Substitutions in a nanobody against a Klebsiella fimbrial usher

The target is a putative fimbrial usher from Klebsiella pneumoniae, possibly one domain of it: MSNFWGAVHPTRGAIVRAEYKTAIGHRVLMTLTRPGGKPVPFGAMASLLKSEENASIVGDGGEVLLSGLPQKGTLQVKWGNGQGQETTCRADYIAHKSAGASGLWNATSVCQ

The starting nanobody, numbered sequentially along its chain, is: QVQLQESGGGLVQAGGSLRLSCAASRSDYSAFQMNWYRQPPGMQRELVATIYVFVYASYADSVKGRFTISRDRARNTVYLQMNSLKPEDTGVYYCNAILQNLETGTSRSYWGQGTQVTVSS

A model of the two together, with the target as the first chain:
């Protein structure tokens, strides 16, 4: 039977398995707007350009939390209009550390 | 392999309540974001509610004040409490989770099979 401890195991003390080889990028709280200042729509999908990994779903106010991001890069954002059409935009960003000690980074970008 | 299992759907009269549950099958993954979508008859799937591991929940305008998303982080389970249900809430409700592999740090999106919710007049 598989172990249910996945979410509770991220705090295995200071021990990180030596065999982990993947670079882990930053967690970035991104605020995405469209030209004209409107937020990117609720439910849009955001990810690094040409990547399906580390995608997240945009919430209220164009805010989306993404993981695995480099400090700067380009996001692809897409959403439907309810009529079978898809809108896509790109957002260049530069992330900055949050003021707190959370390890969270922040960025604001216009998606066009 | 990751499997999401929804439960709690059914038939309910307008004004009633249902609570949906969704559990992930893998213990070696951590839920980064968990979402509920619905697909009304003959329409496209739409986001209803979302919750991140570190931020507040967000809701579609049509369900604000009536629906509440919550999660049990210890068991990678998400819930959707649906109150004051309307016929317009009828549809197949899908659980979606963005799970982070604890060994690689990579996050990927996974979908459940859906559960039917029918709200009668």
């Amino acid at each position: 039977m598989s172990n249910f401890w996945g979410a509770v195991h991220p705090t295995r003390g200071a021990i990180v398995r030596a065999e982990y080889k993947t670079a882990i990028g930053h967690r970035v709280l991104m605020t995405l707007t469209r030209p004209g200042g409107k937020p990117v729509p609720f439910g849009a999908m955001a990810s690094l350009l040409k990547s399906e990994e580390n995608a997240s779903i945009v919430g209220d106010g164009g805010e989306v939390l993404l993981s695995g991001l480099p400090q700067k890069g380009t996001l692809q954002v897409k959403w439907g209009n309810g009529q079978g059409q898809e809108t896509t935009c790109r957002a260049d960003y530069i992330a900055h550390k949050s003021a707190g000690a959370s390890g969270l980074w922040n960025a604001t970008s216009v998606c066009q | 392999q990751v499997q999401l299992q929804e439960s709690g759907g059914g038939l309910v009269q307008a004004g009633g309540s249902l609570r949906l549950s969704c559990a992930a099958s893998r213990s070696d993954y951590s839920a980064f974001q968990m979402n509920w979508y619905r697909q009304p008859p003959g329409m496209q799937r739409e986001l209803v509610a979302t919750i991140y591991v570190f931020v507040y929940a967000s809701y579609a305008d049509s369900v604000k004040g009536r629906f509440t998303i919550s999660r049990d982080r210890a068991r990678n389970t998400v819930y959707l409490q649906m109150n004051s249900l309307k016929p317009e809430d009828t549809g197949v409700y899908y659980c979606n989770a963005i799970l982070q592999n604890l060994e690689t740090g990579t996050s990927r999106s996974y979908w459940g099979q859906g559960t039917q919710v029918t709200v009668s007049s």

All structures and effects on binding here are computed, not measured.

What is the expected effect of the nanobody substitutions Q33M, E103R and S107V? Binding is expected to diminish greatly, and no reliable pose emerges. In CDR1, Q33 hydrogen-bonds to the backbone of target I57; in CDR3, S107 bonds to target N54 and S67, while E103 has no steady partner. Methionine and valine lack those polar side chains, a plausible cost. The starting design remains the incumbent, the best so far.

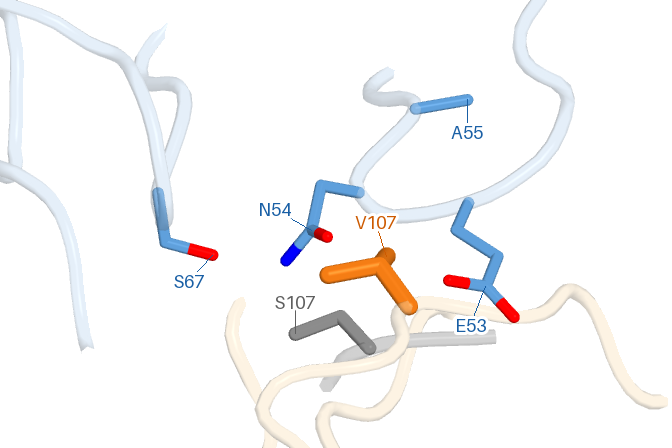
S107V near target E53, N54, A55 and S67, with the old side chain gray, the new orange and target residues blue. Only one of the repeated predictions is pictured each time, with dashes for its possible hydrogen bonds; only those that persist from model to model count as bonds in the text.

Does S58T with L102H improve predicted binding? No, it makes it much worse, leaving no credible pose. S58 in CDR2 nestles against target F42, G59 and D60 and bonds to the D60 backbone, so threonine's extra methyl may crowd it. L102 in CDR3 has no steady contact, but its substitution could also contribute.

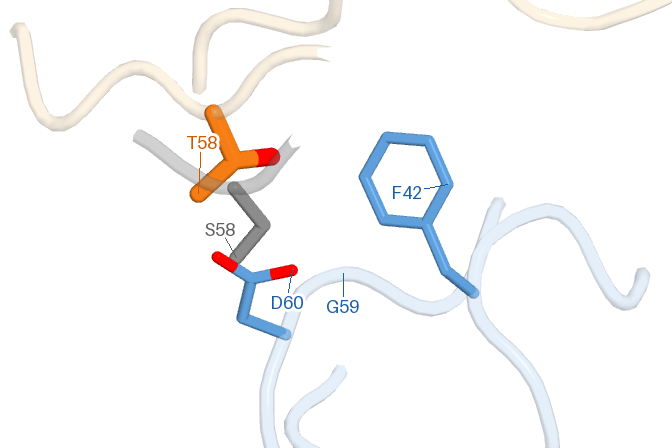
S58T beside target F42, G59 and D60.

Is the V55L, T106I, S107T mutant predicted to bind more strongly than the incumbent? Yes, and it takes over. The longer L55 in CDR2 reaches target L65, I106 in CDR3 keeps the packing against target E53, and T107 holds the backbone pairing with target N54 while adding hydrogen bonds to it. Nanobody Y56 also bonds to target E63. Any of these gains could matter.

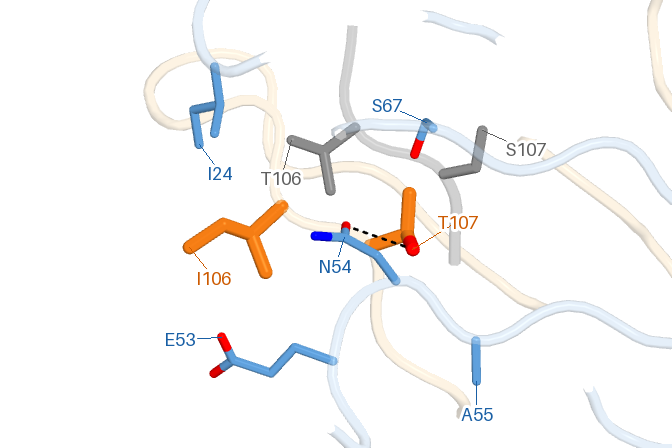
S107T and T106I near target E53, N54 and S67.

Suppose someone swaps in S30R: would that be an upgrade? No, a predicted downgrade. Neither side chain at this CDR1 position touches the target steadily, so contacts do not explain the loss.

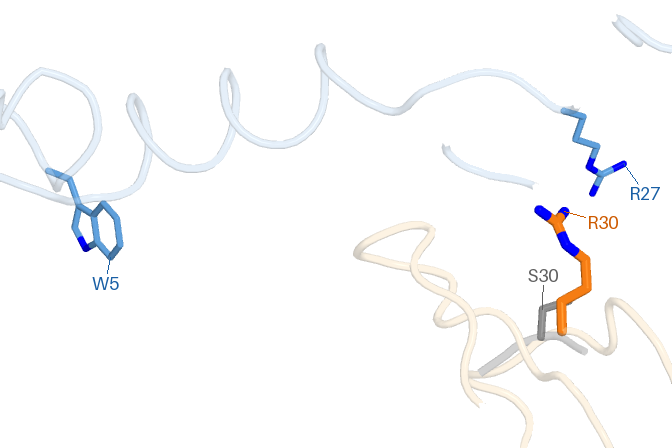
S30R with target W5 and R27.

What should T50S, V53L and Y59F, all in CDR2, do to binding? They are expected to diminish it. Position 50 loses its light touch on target F42 and G59, position 53 still has no partner, and position 59 still grazes target F42 and D60. The pose shifts, and new contacts from nanobody N35 and T107 evidently do not compensate.

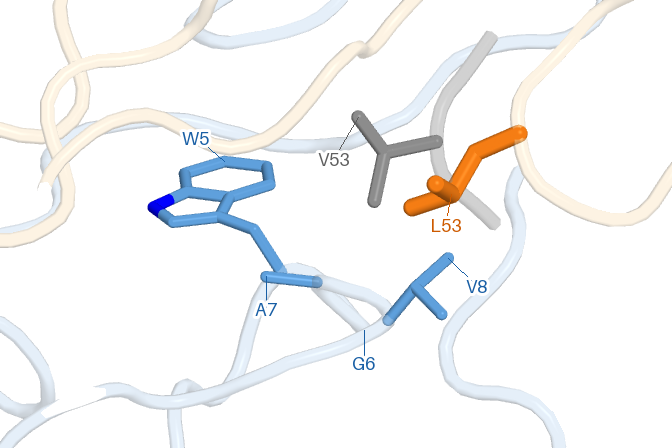
V53L near target W5, G6, A7 and V8.

Does A31V improve binding in the model? No, it makes it worse. This CDR1 position has no steady contact either way, and nanobody N35 and L47 actually gain packing on target I57, so the cause is unclear.

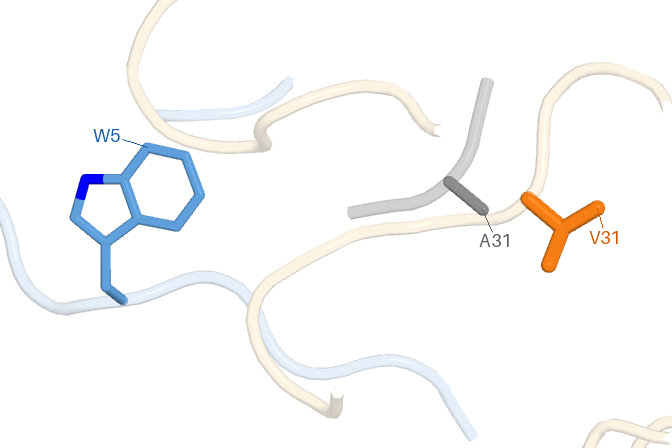
A31V with target W5.

Is the I106L, T107M mutant a stronger binder? No, it is predicted to be equivalent, and the incumbent stays. In a shifted pose, L106 only brushes target E53 and N54. M107 trades some hydrogen bonding to target N54 for packing on N54 and S67, which may balance out.

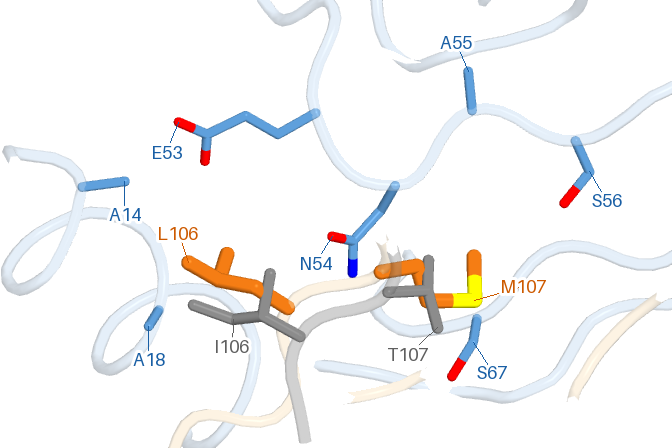
T107M and I106L near target E53, N54, S56 and S67.

Would swapping in Y52E, Y59D and Q100P be an upgrade? No, a steep predicted downgrade with no dependable pose. Y52 in CDR2 packs on target V64 and L65 and bonds to the backbone of I57 and L65, Y59 grazes target F42 and D60, and Q100 in CDR3 bonds to target R27. The new acids may be repelled by target D60 and E63, and proline cannot make glutamine's bond.

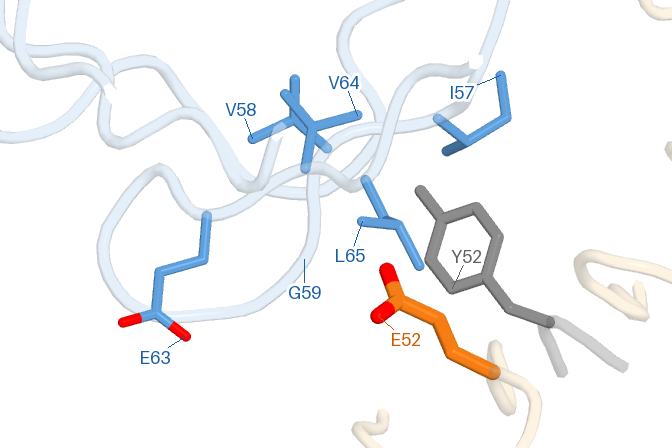
Y52E near target I57, E63, V64 and L65.

What is the expected effect of F32V? Binding is expected to fall sharply. In CDR1, the F32 ring lies across target L65, L66 and S67, whereas valine scarcely reaches S67. Nanobody L55 also loses its packing and T107 its backbone pairing. This lone substitution suggests that the ring anchors the interface.

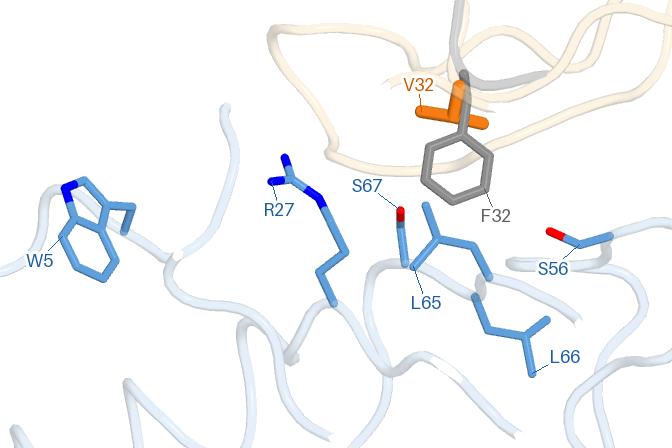
F32V near target R27, L65, L66 and S67.

Does A57P improve predicted binding? Yes, and it joins the incumbent. Neither residue contacts the target steadily, and nanobody Y56 even loses its bond to target E63. Proline may stiffen CDR2 in a useful shape, though the contacts cannot show that.

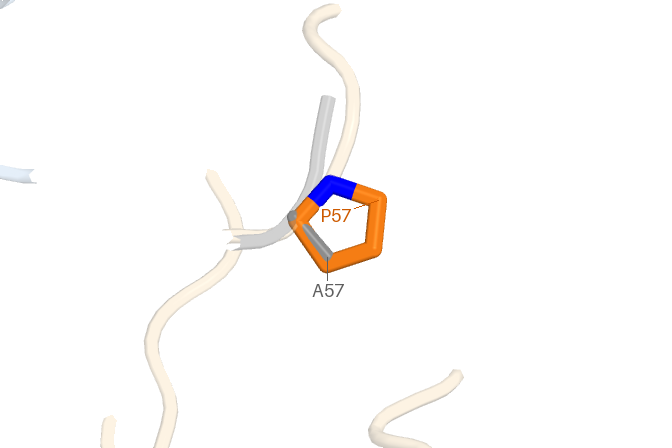
A57P, with no target residue close enough to draw.

Is the S30T, T50F, S58Y mutant predicted to be stronger? No, far weaker. T30 gains packing on target F4 and G6, and F50 on target F42 and I57 through G59. Y58 exchanges serine's bond to the target D60 backbone for one to E63. The pose shifts, and nanobody L47 and I98 lose packing on target G43 and S56 respectively, so the two new rings may be wedging the surfaces apart.

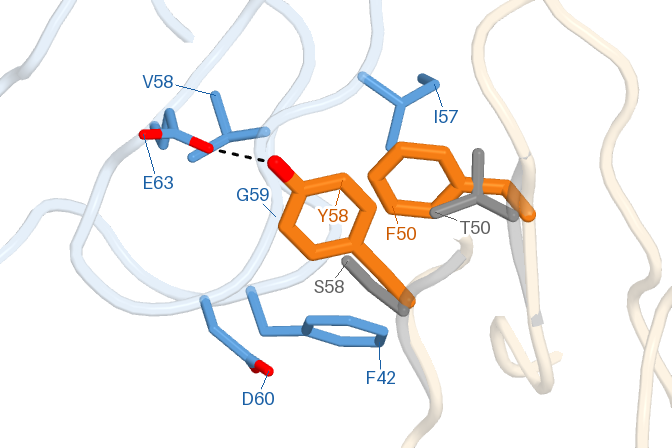
S58Y and T50F near target F42, I57, G59, D60 and E63.

Suppose Y52S and Q100E go in together: is that an upgrade? Yes, a predicted upgrade, and both are carried forward. E100 keeps glutamine's current hydrogen bond to target S67 and adds a salt bridge with target R27. S52 gives up all of tyrosine's contacts, while nanobody N35 now packs on target I57 and L55 on target L29. The charge pairing is an appealing explanation, but neither substitution is tested alone.

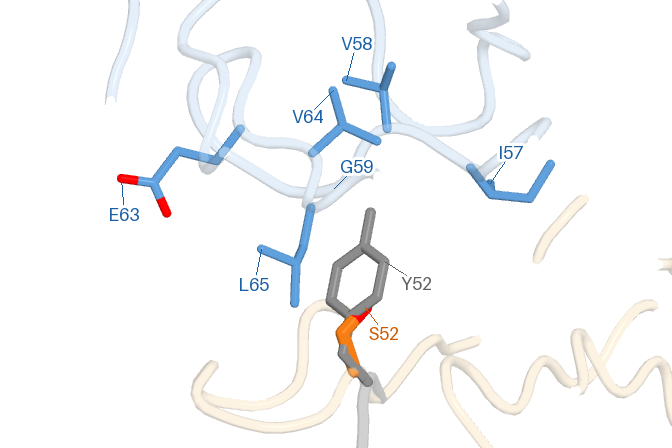
Y52S near target I57, V64 and L65.

How are L55F and I106A expected to affect binding? They should diminish it. F55 loses leucine's contact with target L29, and alanine appears too short to replace I106 against target K21 and E53. As the pose shifts, the backbone pairing of nanobody T107 and the salt bridge from nanobody R108 to target E53 also disappear.

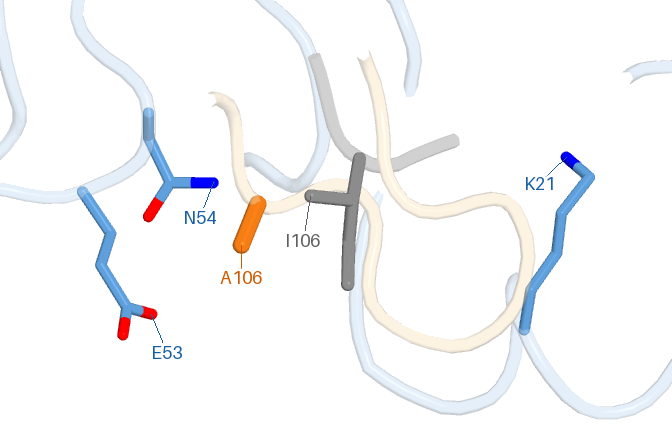
I106A near target K21, E53 and N54.

Does E103R by itself improve binding? No, it is predicted to be roughly neutral and is not kept. Glutamate only skims target I24, and arginine has no steady partner. That hints that the first mutant's loss came from its other substitutions, although the background differs.

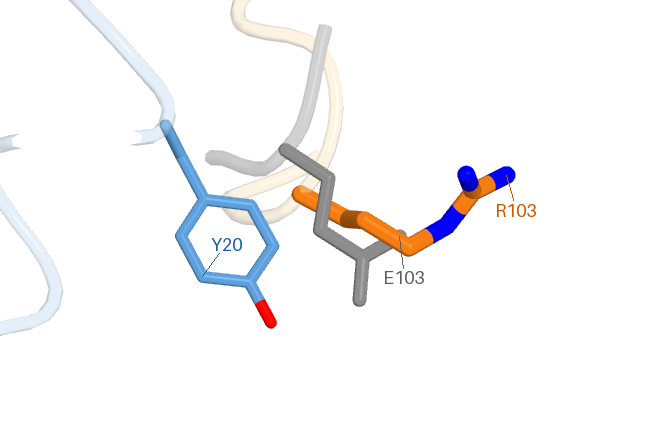
E103R with target Y20.

Is the F32V, I106T, T107I mutant stronger than the incumbent? No, it is predicted to be weaker. V32 retains little of the ring's packing on target R27 and L65 through S67, and T106 hardly touches target E53. I107 rests on target S67 but loses the pairing with N54, and nanobody E100 loses both its bonds. The damage fits the earlier F32V result, though all three may contribute.

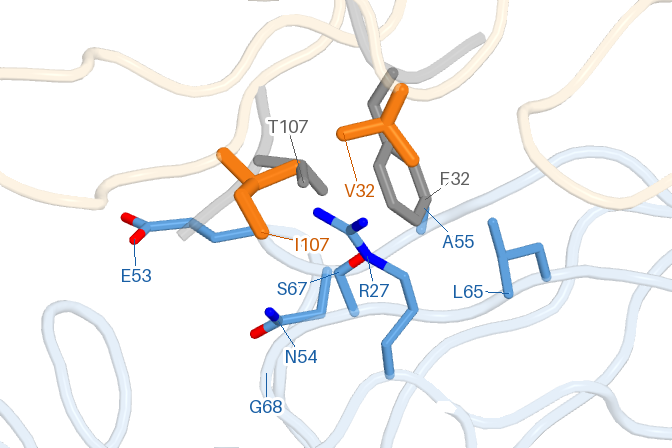
T107I and F32V near target R27, N54, L65 and S67.

Would F54G be an upgrade? No, the prediction is more of a wash, so the incumbent stands. Glycine removes this CDR2 ring's packing on target L104, a contact that apparently contributes little.

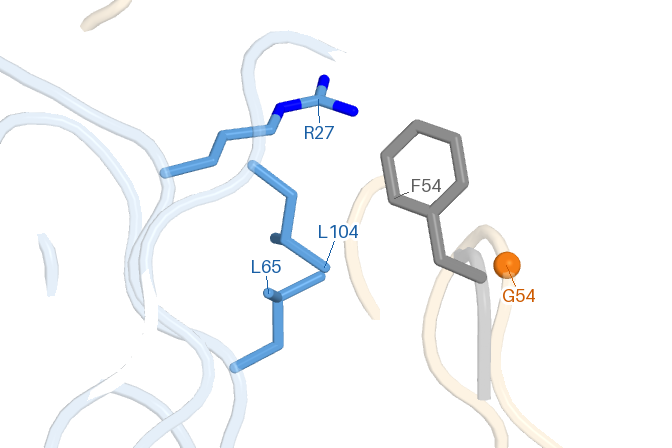
F54G with target R27, L65 and L104.

What effect is expected from Y59L? Essentially none, and it is not adopted. Leucine grazes target F42 and D60 just as tyrosine does, suggesting that this position needs no aromatic ring.

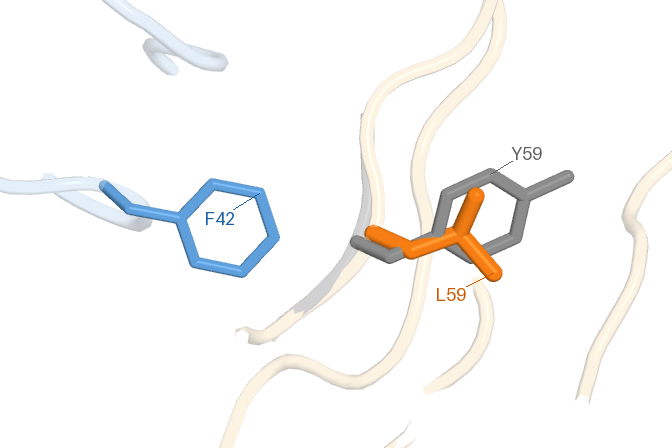
Y59L with target F42.

Do S58Y, T107H and R108K improve predicted binding? No, they make it much worse. Y58 again swaps the target D60 backbone bond for one to E63, H107 touches target N54 without the backbone pairing, and K108 loses arginine's salt bridge with target E53. The pose shifts, costing nanobody F32, N35 and I98 some packing. Bulk at 58 is again a suspect, though not isolated.

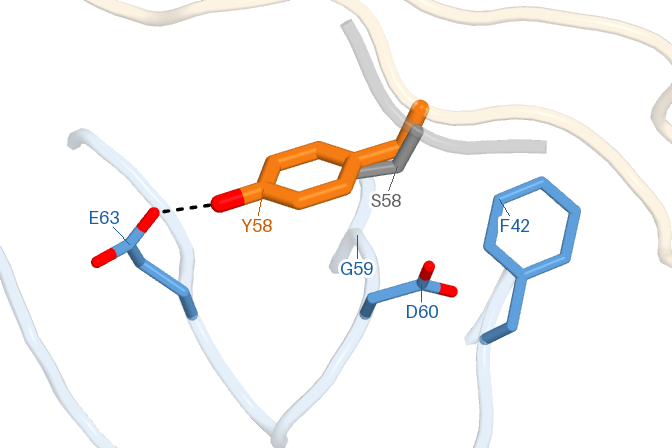
S58Y near target F42, G59, D60 and E63.

Is the F32W, I106F, T107Y mutant a stronger binder? No, it is modelled as weaker. W32 keeps the ring's packing and adds a bond to the backbone of target L65. However, F106 loses target K21 and E53, and Y107 contacts target N54 and S67 without the backbone pairing. Nanobody E100 and G105 also lose hydrogen bonds, so the fault may lie with the bulkier CDR3.

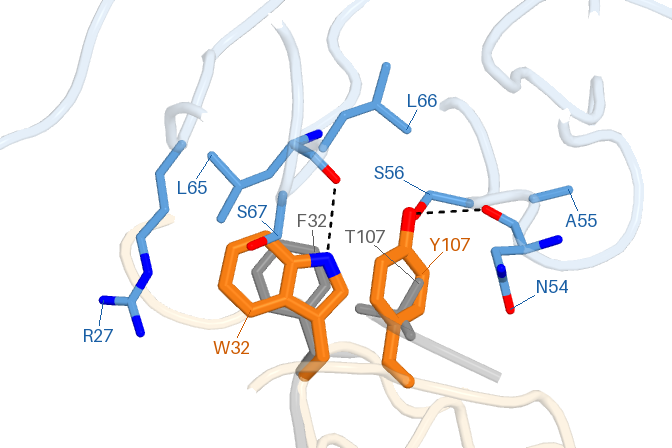
F32W and T107Y near target R27, N54, L65 and S67.

The best design carries Y52S, V55L, A57P, Q100E, T106I and S107T, and is predicted to bind far better than the start, with a confidently modelled interface: QVQLQESGGGLVQAGGSLRLSCAASRSDYSAFQMNWYRQPPGMQRELVATISVFLYPSYADSVKGRFTISRDRARNTVYLQMNSLKPEDTGVYYCNAILENLETGITRSYWGQGTQVTVSS

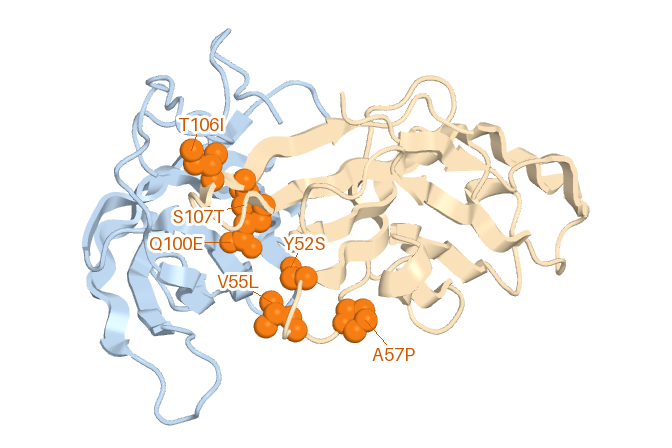
The final complex, with the target pale blue, the nanobody pale orange and side chains that differ from the start as orange spheres.

For this target, the predictions favor an aromatic ring at nanobody position 32, covering target R27 and L65 through S67, and a small serine at 58, bonded to the target D60 backbone. Between these sites, nanobody Q33, N35 and L47 gather around target I57, and L55 adds a hydrophobic contact with target L29. Proline is favored at nanobody position 57 despite making no contact.

They also favor complementary charges: nanobody E100 with target R27, R108 with E53, and K64 with D60. In CDR3, a medium aliphatic side chain suits 106, and threonine at 107 accommodates the backbone pairing with target N54, although methionine is tolerated alongside L106. Nanobody positions 54, 59 and 103 accept some change. The predictions argue against valine at 32 or 31 and arginine at 30 and, less certainly because those substitutions come in groups, against enlarging 58 or putting rings at 50, 106 and 107.